# Antibody changes against a PIN domain protein

The target is a PIN domain DNA-binding protein from Sutterellaceae. Its site combines helices, loops and a few strand residues, and the binder is an antibody Fv.

Target sequence: MSPQKIDLINYLEGARFIERPLSVPSCVLDTNVVLDILLFADKNTEPIQQLLASGQLLALGHYDTLYEFADVISRSQFKLTESQIKEKLHAWIKLHWLIKEPLPTVGYCKDHDDDKFFNLAHLCSAQYLISKDKKVLKAKGKAKRFGCIVIKPENLNL

Starting design: VH: QVQLVESGGGVVRPGRSLRLSCAASGFKFEFENMNWVRQAPGKGLEWVAYISAAWEPAYYRDSVKGRFTISRDDSKNTLYLQMNSLRTEDTAVYYCARDPEPNSERPPVNFAMDVWGLGTTVTVSS VL: DIVMTQSPLSLSVTPGEPASISCRSSQSLQRTNVPPPLDWYLQKPGHSPQLLIYLASNRFSGVPDRFSGSGSGTEYTLKISRVEAEDVGVYYCMQFLQFPRTFGQGTKLEIK

In silico complex, binder last:
């Protein structure tokens, strides 16, 4: 993974980094929601797209969530050219505000590949974790303990 | 100095095309949202289009959807409005306007349009 | 679309006297923990518009303290405590709760 890791670090040069605290609401986007926004233009994400586009809701990201996104969109089922993958990685960077700190490794989900979204939300005191994944949604009680609402994109209302 | 300068206006017949440009200087253009706003002669302000700095989604007023395309080239610090199938009712002064994103160095508020250009005039007539 | 309705559309004021401009939205602009997404602009004769008030009540940098904004829900007001000759122009409210963004019709302020 060294060549892909090096390439992704170069994209961080264009990234926006947050300082805390924020008075604008913030969220963590599960990869399936990011795909709906950036690749599929899914109408169920239209309400959160307008909030994100206008700066009324801030999406939080981390290298670990960028890495998952890059891995997913590189799979052959999406049929993306190298140029298209680069375009989507730039779009991912423009969509998110990034955190530099390493993420904790606390367990939340049966599928521990999803723990990074909860750990990012906890570290940043994000108000929302937005996902369509039933396994992520089933762990909403654990997120509530640190004040984060786990919710589907179509159900979010500020 | 923070500055926006529009260009590309002119006189054209209905059905023709024009491309407006807005050159930005004095700020990090790639981090800011942008608007086009127009004003017909003797009329009020009318919002036309918006492009986000965040993955670049674009939004339009209904009367220009499918005819106008807003775009940005962050490497050139330039905002564009491609206007196709122009109509007489598109006659206006066109302004570009900055819409700053929240950031960590100021109150996390969303200003609608804090910096405006001088405008460029588009006249659509036979 | 959210319709913004300004009142009055024209206002003639003696210098030194107060002025008040109303803006009504066709639906509430209120959100729970965020100020209302409503701005006020002034377009002086022969000039580009300039921001006066953002988020209903915050004065933009360099705007004199005789300007103030207030309101909530569907009703918003711009007040000028003592009108000066430099205040002449057309005042617009604009909502940015949702797209499309929409302006009021404008209120022309003149000196009597």
């Amino acid at each position: 993974m060294s060549p892909q890791k090096i390439d992704l670090i170069n994209y961080l040069e264009g990234a926006r980094f947050i300082e805390r605290p924020l008075s604008v609401p913030s969220c963590v986007l599960d990869t399936n929601v990011v795909l709906d926004i950036l690749l599929f233009a899914d109408k169920n994400t239209e309400p959160i797209q307008q909030l994100l586009a206008s700066g009324q809701l801030l999406a939080l990201g981390h290298y670990d969530t960028l890495y998952e996104f890059a891995d997913v969109i590189s799979r052959s089922q999406f049929k993306l050219t190298e140029s298209q993958i680069k375009e989507k990685l730039h779009a991912w960077i423009k969509l998110h505000w990034l955190i530099k700190e390493p993420l904790p490794t606390v367990g939340y989900c049966k599928d521990h590949d999803d723990d990074k979204f909860f750990n990012l939300a906890h570290l940043c005191s994000a108000q929302y974790l937005i996902s369509k994944d039933k396994k992520v949604l089933k762990a909403k009680g654990k997120a509530k303990r640190f004040g984060c609402i786990v919710i589907k994109p179509e159900n979010l209302n500020l | 100095q923070v500055q926006l300068v529009e260009s590309g206006g002119g006189v054209v017949r209905p059905g023709r095309s024009l491309r407006l440009s807005c050159a930005a200087s004095g700020f990090k253009f790639e981090f800011e949202n942008m608007n086009w706003v127009r004003q017909a002669p003797g009329k009020g302000l009318e919002w036309v289009a918006y492009i986000s700095a965040a993955w670049e989604p674009a939004y339009y007023r209904d009367s220009v959807k499918g005819r106008f395309t807003i775009s940005r080239d962050d490497s050139k610090n330039t905002l564009y409005l491609q206007m196709n199938s122009l109509r007489t009712e598109d006659t206006a002064v066109y302004y570009c306007a900055r819409d700053p994103e929240p950031n960590s160095e100021r109150p996390p508020v969303n200003f609608a349009m804090d910096v405006w250009g001088l405008g460029t005039t588009v006249t659509v007539s036979s | 679309d959210i319709v913004m309705t300004q009142s009055p559309l024209s206002l003639s004021v003696t210098p030194g006297e107060p002025a008040s401009i109303s803006c009504r939205s066709s639906q509430s602009l209120q959100r729970t923990n965020v100020p209302p997404p409503l701005d006020w602009y002034l377009q002086k004769p022969g000039h580009s518009p300039q921001l006066l008030i953002y988020l209903a009540s915050n004065r933009f940098s360099g705007v004199p303290d005789r300007f103030s904004g207030s309101g909530s829900g569907t009703e918003y007001t711009l007040k000028i405590s003592r009108v000066e000759a430099e205040d002449v122009g057309v005042y617009y409210c604009m909502q940015f709760l949702q797209f499309p963004r929409t302006f009021g019709q404008g209120t022309k302020l003149e000196i009597k």

All structures and binding outcomes here are computational estimates; none has been measured. Each mutant is compared with the template, the best design so far. Numbering is sequential along each chain. Antibody residues are marked VH or VL, and unmarked residues are the target's.

## VH Y59I

Problem: VH Tyr59 in CDR-H2 rests against Gln50 and Ala53. Evaluate Y59I: better binder, worse binder, or equivalent?

Solution: A far worse predicted binder. No reliable binding pose emerges, perhaps because isoleucine cannot replace the ring's broad contact with the helix.

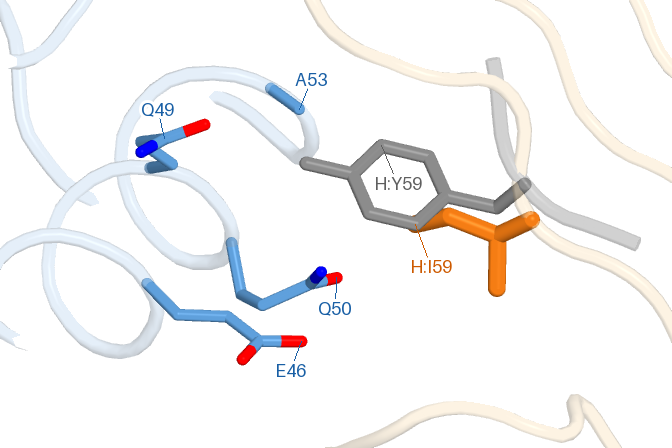
VH Y59I near Gln50 and Ala53, with the old side chain gray, the new one orange and target residues blue. The close-ups each come from a single predicted structure, whose polar contacts are dashed; the discussion ignores those that don't recur across predictions.

## VH N33I

Problem: VH Asn33 in CDR-H1 only grazes Ala53. The N33I change would impair recognition. True?

Solution: True; predicted recognition is severely impaired, and the antibody's placement becomes uncertain. So faint a contact does not explain the loss.

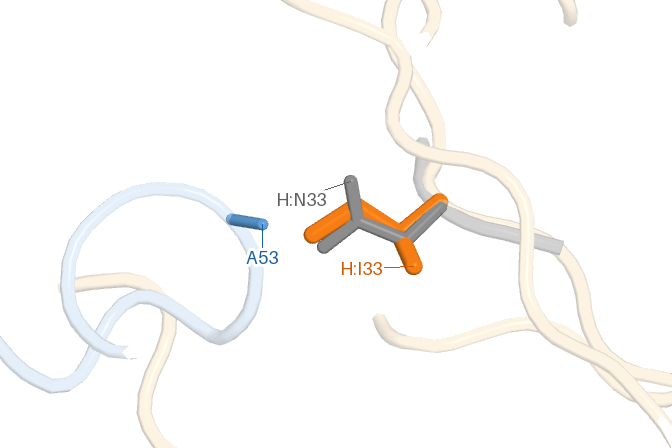
VH N33I beside Ala53.

## VL F99S

Problem: VL Phe99 in CDR-L3 lies against Gln50. For F99S, which way does binding move, if at all?

Solution: Steeply downward in the prediction, with no dependable pose. Serine is probably too small to cover the same surface.

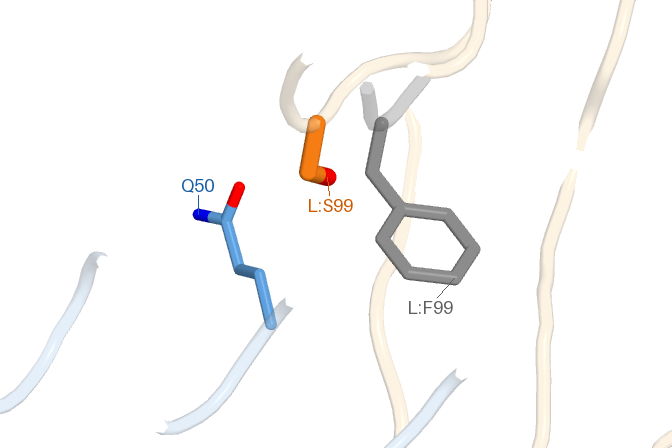
VL F99S beside Gln50.

## VH W55Y, Y59Q, N103F and VL F96Y

Problem: VH Trp55 in CDR-H2 sits among Ile37, Leu38, Gln49, Leu52, Ala53, Ala91 and Leu95. VH Tyr59 contacts Gln50 and Ala53, VH Asn103 in CDR-H3 brushes Trp97, and the backbone of VL Phe96 in CDR-L3 hydrogen-bonds to Gln56. Is this mutant better, worse, or equivalent?

Solution: Far worse, as computed, and no convincing complex forms. Disturbed CDR-H2 packing is a plausible cause, but no single change can be blamed.

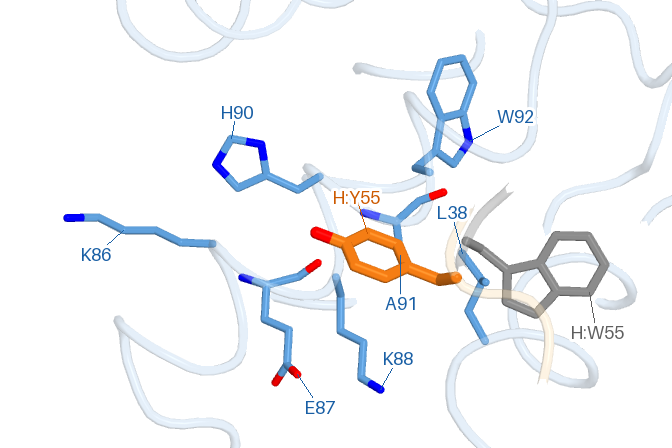
VH W55Y, with the mutant laid onto the template's pose, near Leu38, Ala91 and Trp92.

## VH E56D, D99T and VL T32K, V34L

Problem: VH Glu56 in CDR-H2 forms a salt bridge with Lys94, while VH Asp99 in CDR-H3 has no lasting target contact. In CDR-L1, VL Thr32 skims Leu158 and VL Val34 meets Pro25. These changes would impair recognition. True?

Solution: Not true; predicted recognition improves, and this mutant becomes the template. VH Asp56 keeps the bridge, VH Thr99 stays out of contact, and VL Lys32 still skims Leu158. VL Leu34 reaches Gln56 as well as Pro25. VH Pro102 gains Gly55 and VH Phe111 gains Gly55 and Gln56, although VH Asn110 loses its hydrogen bond to the Ser54 backbone. Closer packing around Gly55 and Gln56 may explain the joint gain.

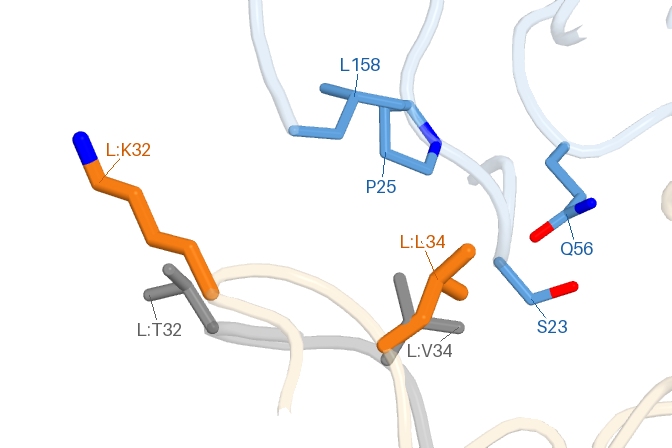
VL V34L and T32K near Pro25, Gln56 and Leu158.

## VH N33W, Y50L, N103Y, S104Y

Problem: VH Asn33 grazes Ala53 and Ser54, while VH Tyr50 in CDR-H2 presses on Ala53 and hydrogen-bonds to its backbone. In CDR-H3, VH Asn103 contacts Trp97 and VH Ser104 brushes Arg20, Pro21 and Leu22. Indicate the direction of any shift in binding.

Solution: Downward: modelled binding deteriorates greatly, leaving no trustworthy pose. Leucine cannot make tyrosine's hydrogen bond, and the added rings may crowd the interface.

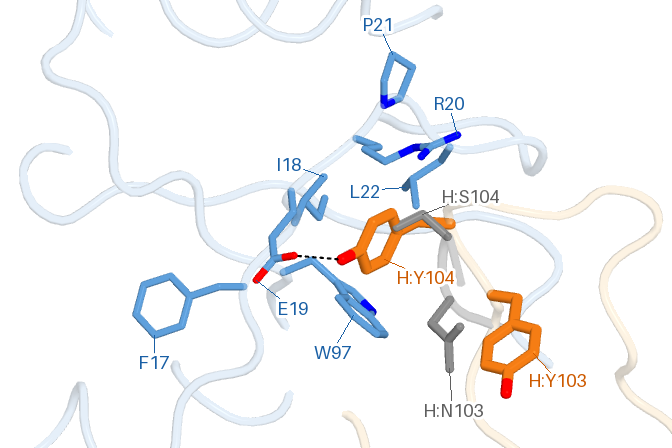
VH N103Y and S104Y near Arg20, Pro21, Leu22 and Trp97.

## VH S52F, W55I

Problem: VH Ser52 in CDR-H2 touches Ala53 and hydrogen-bonds to its backbone, while VH Trp55 covers its largely hydrophobic patch. Evaluate the pair: better, worse, or equivalent?

Solution: A much worse predicted binder, with no settled placement. Losing both the serine hydroxyl and the broad indole ring probably undermines the hold around Ala53.

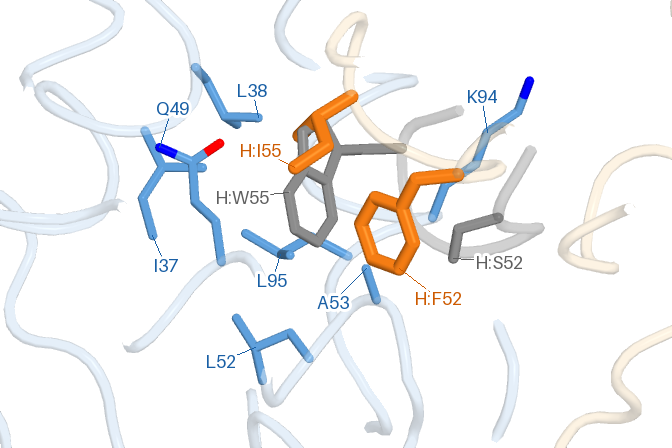
VH S52F and W55I near Leu38, Leu52, Ala53 and Leu95.

## VH N33Y, W55M, S104N, V109Q

Problem: VH Asn33 lightly touches Ala53 and Ser54, VH Trp55 occupies its patch, VH Ser104 skims Arg20 through Leu22, and VH Val109 in CDR-H3 contacts Val24. This set would impair recognition. True?

Solution: True, and the predicted loss is large. VH Tyr33 meets Ser54 and Gly55, VH Asn104 meets Leu22, and VH Gln109 keeps Val24. However, VH Met55 misses Ile37, Leu38 and Ala91, and framework VH Asp74 loses its salt bridge to Lys94. These losses, with reduced CDR-H3 contact at Val24 and Trp97, likely outweigh the gains.

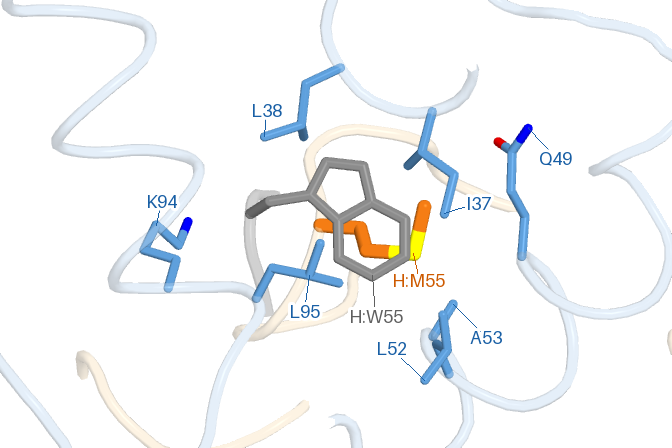
VH W55M near Ile37, Leu38, Leu52 and Leu95.

## VL F96V

Problem: VL Phe96 now leans on Gln56. For F96V, does binding rise, fall, or hold?

Solution: Predicted binding falls. Valine scarcely reaches Gln56, and a new hydrogen bond from the VL Leu97 backbone to that residue apparently cannot compensate for the missing ring.

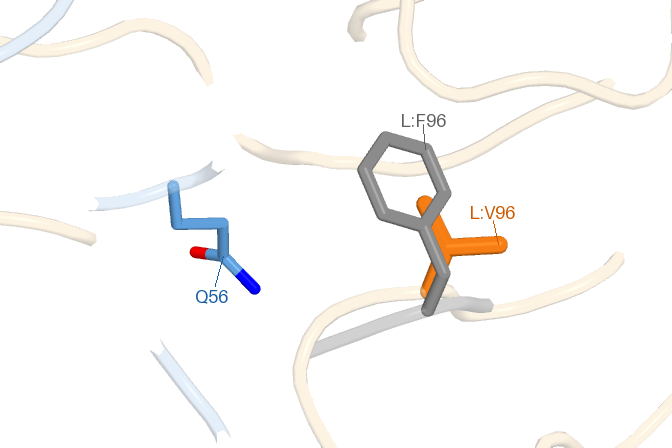
VL F96V beside Gln56.

## VL L97F

Problem: VL Leu97 in CDR-L3 makes no persistent target contact. Evaluate L97F: better, worse, or equivalent?

Solution: A better predicted binder, and the new template. The ring only grazes Gln56, but VL Arg31 and VL Lys32 now contact Leu158, and VL Asn33 contacts Pro25. Meanwhile VH Pro102 leaves Val24 and VH Asn103 leaves Trp97. The benefit may be indirect, through the seating of CDR-L1.

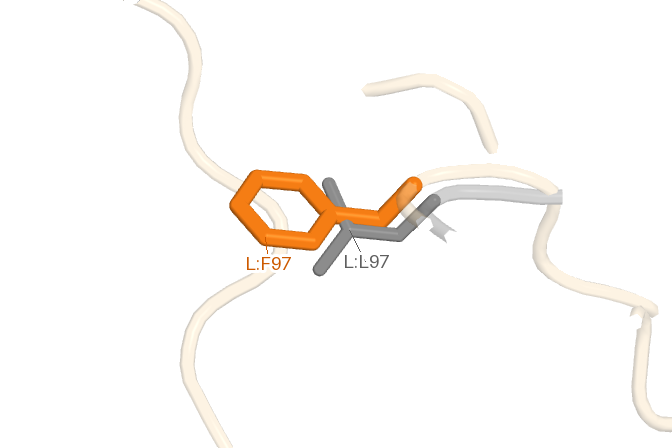
VL L97F, with no target residue near enough to draw.

## VH W55F, D56R, E101R, S104G

Problem: VH Trp55 fills its patch and VH Asp56 pairs with Lys94. In CDR-H3, VH Glu101 pairs with Arg16 and touches Trp97, while VH Ser104 contacts Arg20 and Leu22. These changes would impair recognition. True?

Solution: True, according to the prediction. VH Phe55 lacks the Ala53 and Ala91 contacts, and VH Gly104 merely brushes Pro21 and Leu22. Both arginines face positive residues where salt bridges stood. Repulsion probably contributes, even though VH Arg101 hydrogen-bonds to the Lys94 backbone.

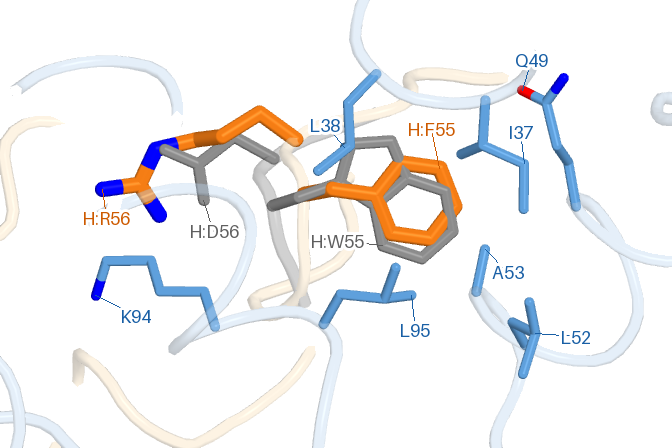
VH W55F and D56R near Leu52, Lys94 and Leu95.

## VH E105Y, P107Q

Problem: In CDR-H3, VH Glu105 lies near the similarly charged Glu19, and VH Pro107 grazes Ser23. Indicate the direction of any shift in binding.

Solution: No clear shift is predicted, so the template stays. VH Tyr105 rests on Glu19, VH Gln107 still grazes Ser23, and VL Arg31 gains a hydrogen bond to the Leu158 backbone. Perhaps the original repulsion costs little because water screens it.

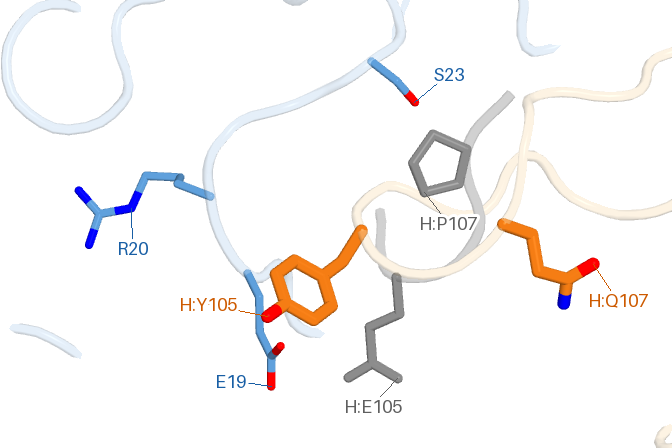
VH E105Y and P107Q near Glu19, Arg20 and Ser23.

## VH W55V and VL F96T

Problem: VH Trp55 spans the hydrophobic patch, while VL Phe96 meets Gln56 through packing and a backbone hydrogen bond. Is this mutant better, worse, or equivalent?

Solution: A worse computed binder. VH Val55 reaches only Ala53, VL Thr96 keeps only the hydrogen bond, and VH Asp56 loses its bridge to Lys94. Both replacements seem too small to supply the rings' packing.

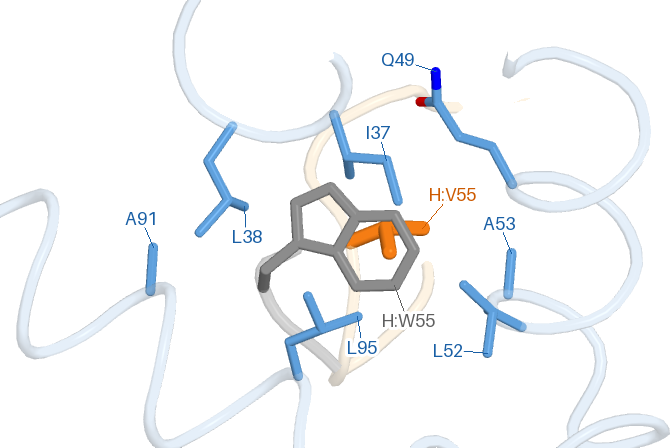
VH W55V near Ile37, Leu38, Ala53 and Leu95.

## VH A112Q

Problem: VH Ala112 in CDR-H3 has no consistent contact with the target. A112Q would impair recognition. True?

Solution: True; predicted recognition suffers. Glutamine also stays out of contact, and VH Glu105 moves away from Glu19, so the contacts offer no explanation. The larger side chain might distort the loop.

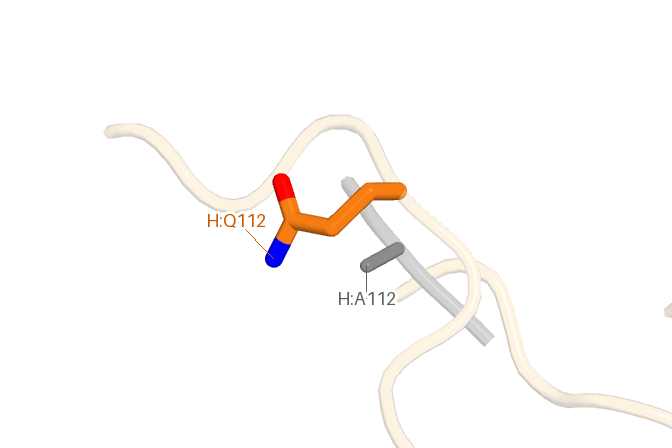
VH A112Q, with no target residue close enough to show.

## VH N110G and VL N33K

Problem: VH Asn110 in CDR-H3 now lacks a stable target contact. VL Asn33 in CDR-L1 touches Pro25 and hydrogen-bonds to Tyr128. Which way does binding move, if at all?

Solution: Upward: predicted binding improves, and this mutant becomes the template. VL Lys33 gives up the hydrogen bond but lies against Pro25 and Leu158. VH Gly110 remains out of contact, yet VH Asn103 gains Leu22 and Trp97, and VL Leu34 gains Val24. VH Pro102 releases Leu58 and VH Val109 releases Val24. Lysine's reach and glycine's flexibility may each help, but their effects are not separated.

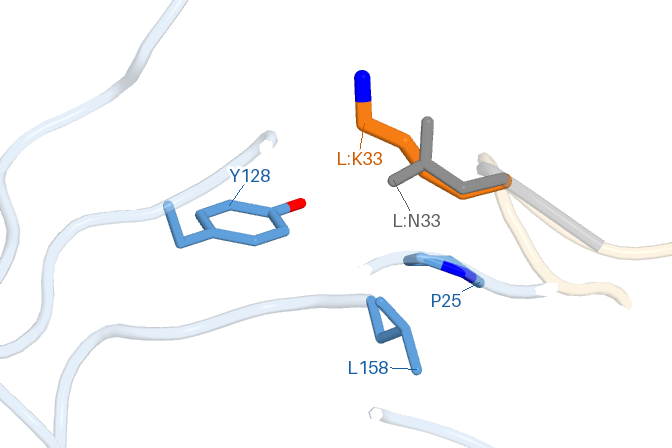
VL N33K near Pro25, Tyr128 and Leu158.

## What this target wants

The best design carries VH E56D, D99T and N110G with VL T32K, N33K, V34L and L97F. It is predicted to bind far better than the starting design, with a confidently modelled interface.

Final design: VH: QVQLVESGGGVVRPGRSLRLSCAASGFKFEFENMNWVRQAPGKGLEWVAYISAAWDPAYYRDSVKGRFTISRDDSKNTLYLQMNSLRTEDTAVYYCARTPEPNSERPPVGFAMDVWGLGTTVTVSS VL: DIVMTQSPLSLSVTPGEPASISCRSSQSLQRKKLPPPLDWYLQKPGHSPQLLIYLASNRFSGVPDRFSGSGSGTEYTLKISRVEAEDVGVYYCMQFFQFPRTFGQGTKLEIK

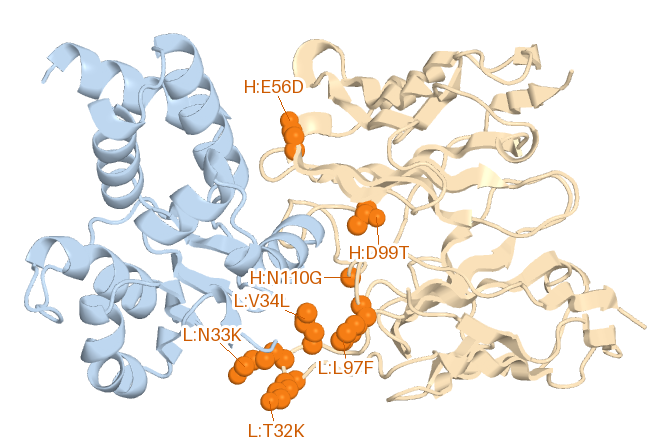
The final complex, with the target pale blue, the antibody pale orange and changed side chains as orange spheres.

The predictions favor tryptophan at VH 55 on the hydrophobic patch, hydroxyl groups at VH 50 and 52 for the Ala53 backbone, and aromatic rings at VH 59, VL 96 and VL 99 along the stretch from Gln50 to Gln56. Acidic residues appear to suit VH 56 and 74, facing Lys94, and VH 101, facing Arg16.

They also favor phenylalanine at VL 97 and, with less certain individual credit, longer side chains at VL 33 and 34 around Pro25 and glycine at VH 110. They disfavor shrinking the interface aromatics, placing positive charges opposite Lys94 and Arg16, and enlarging VH Asn33 or VH Ala112, which matter despite having little or no target contact.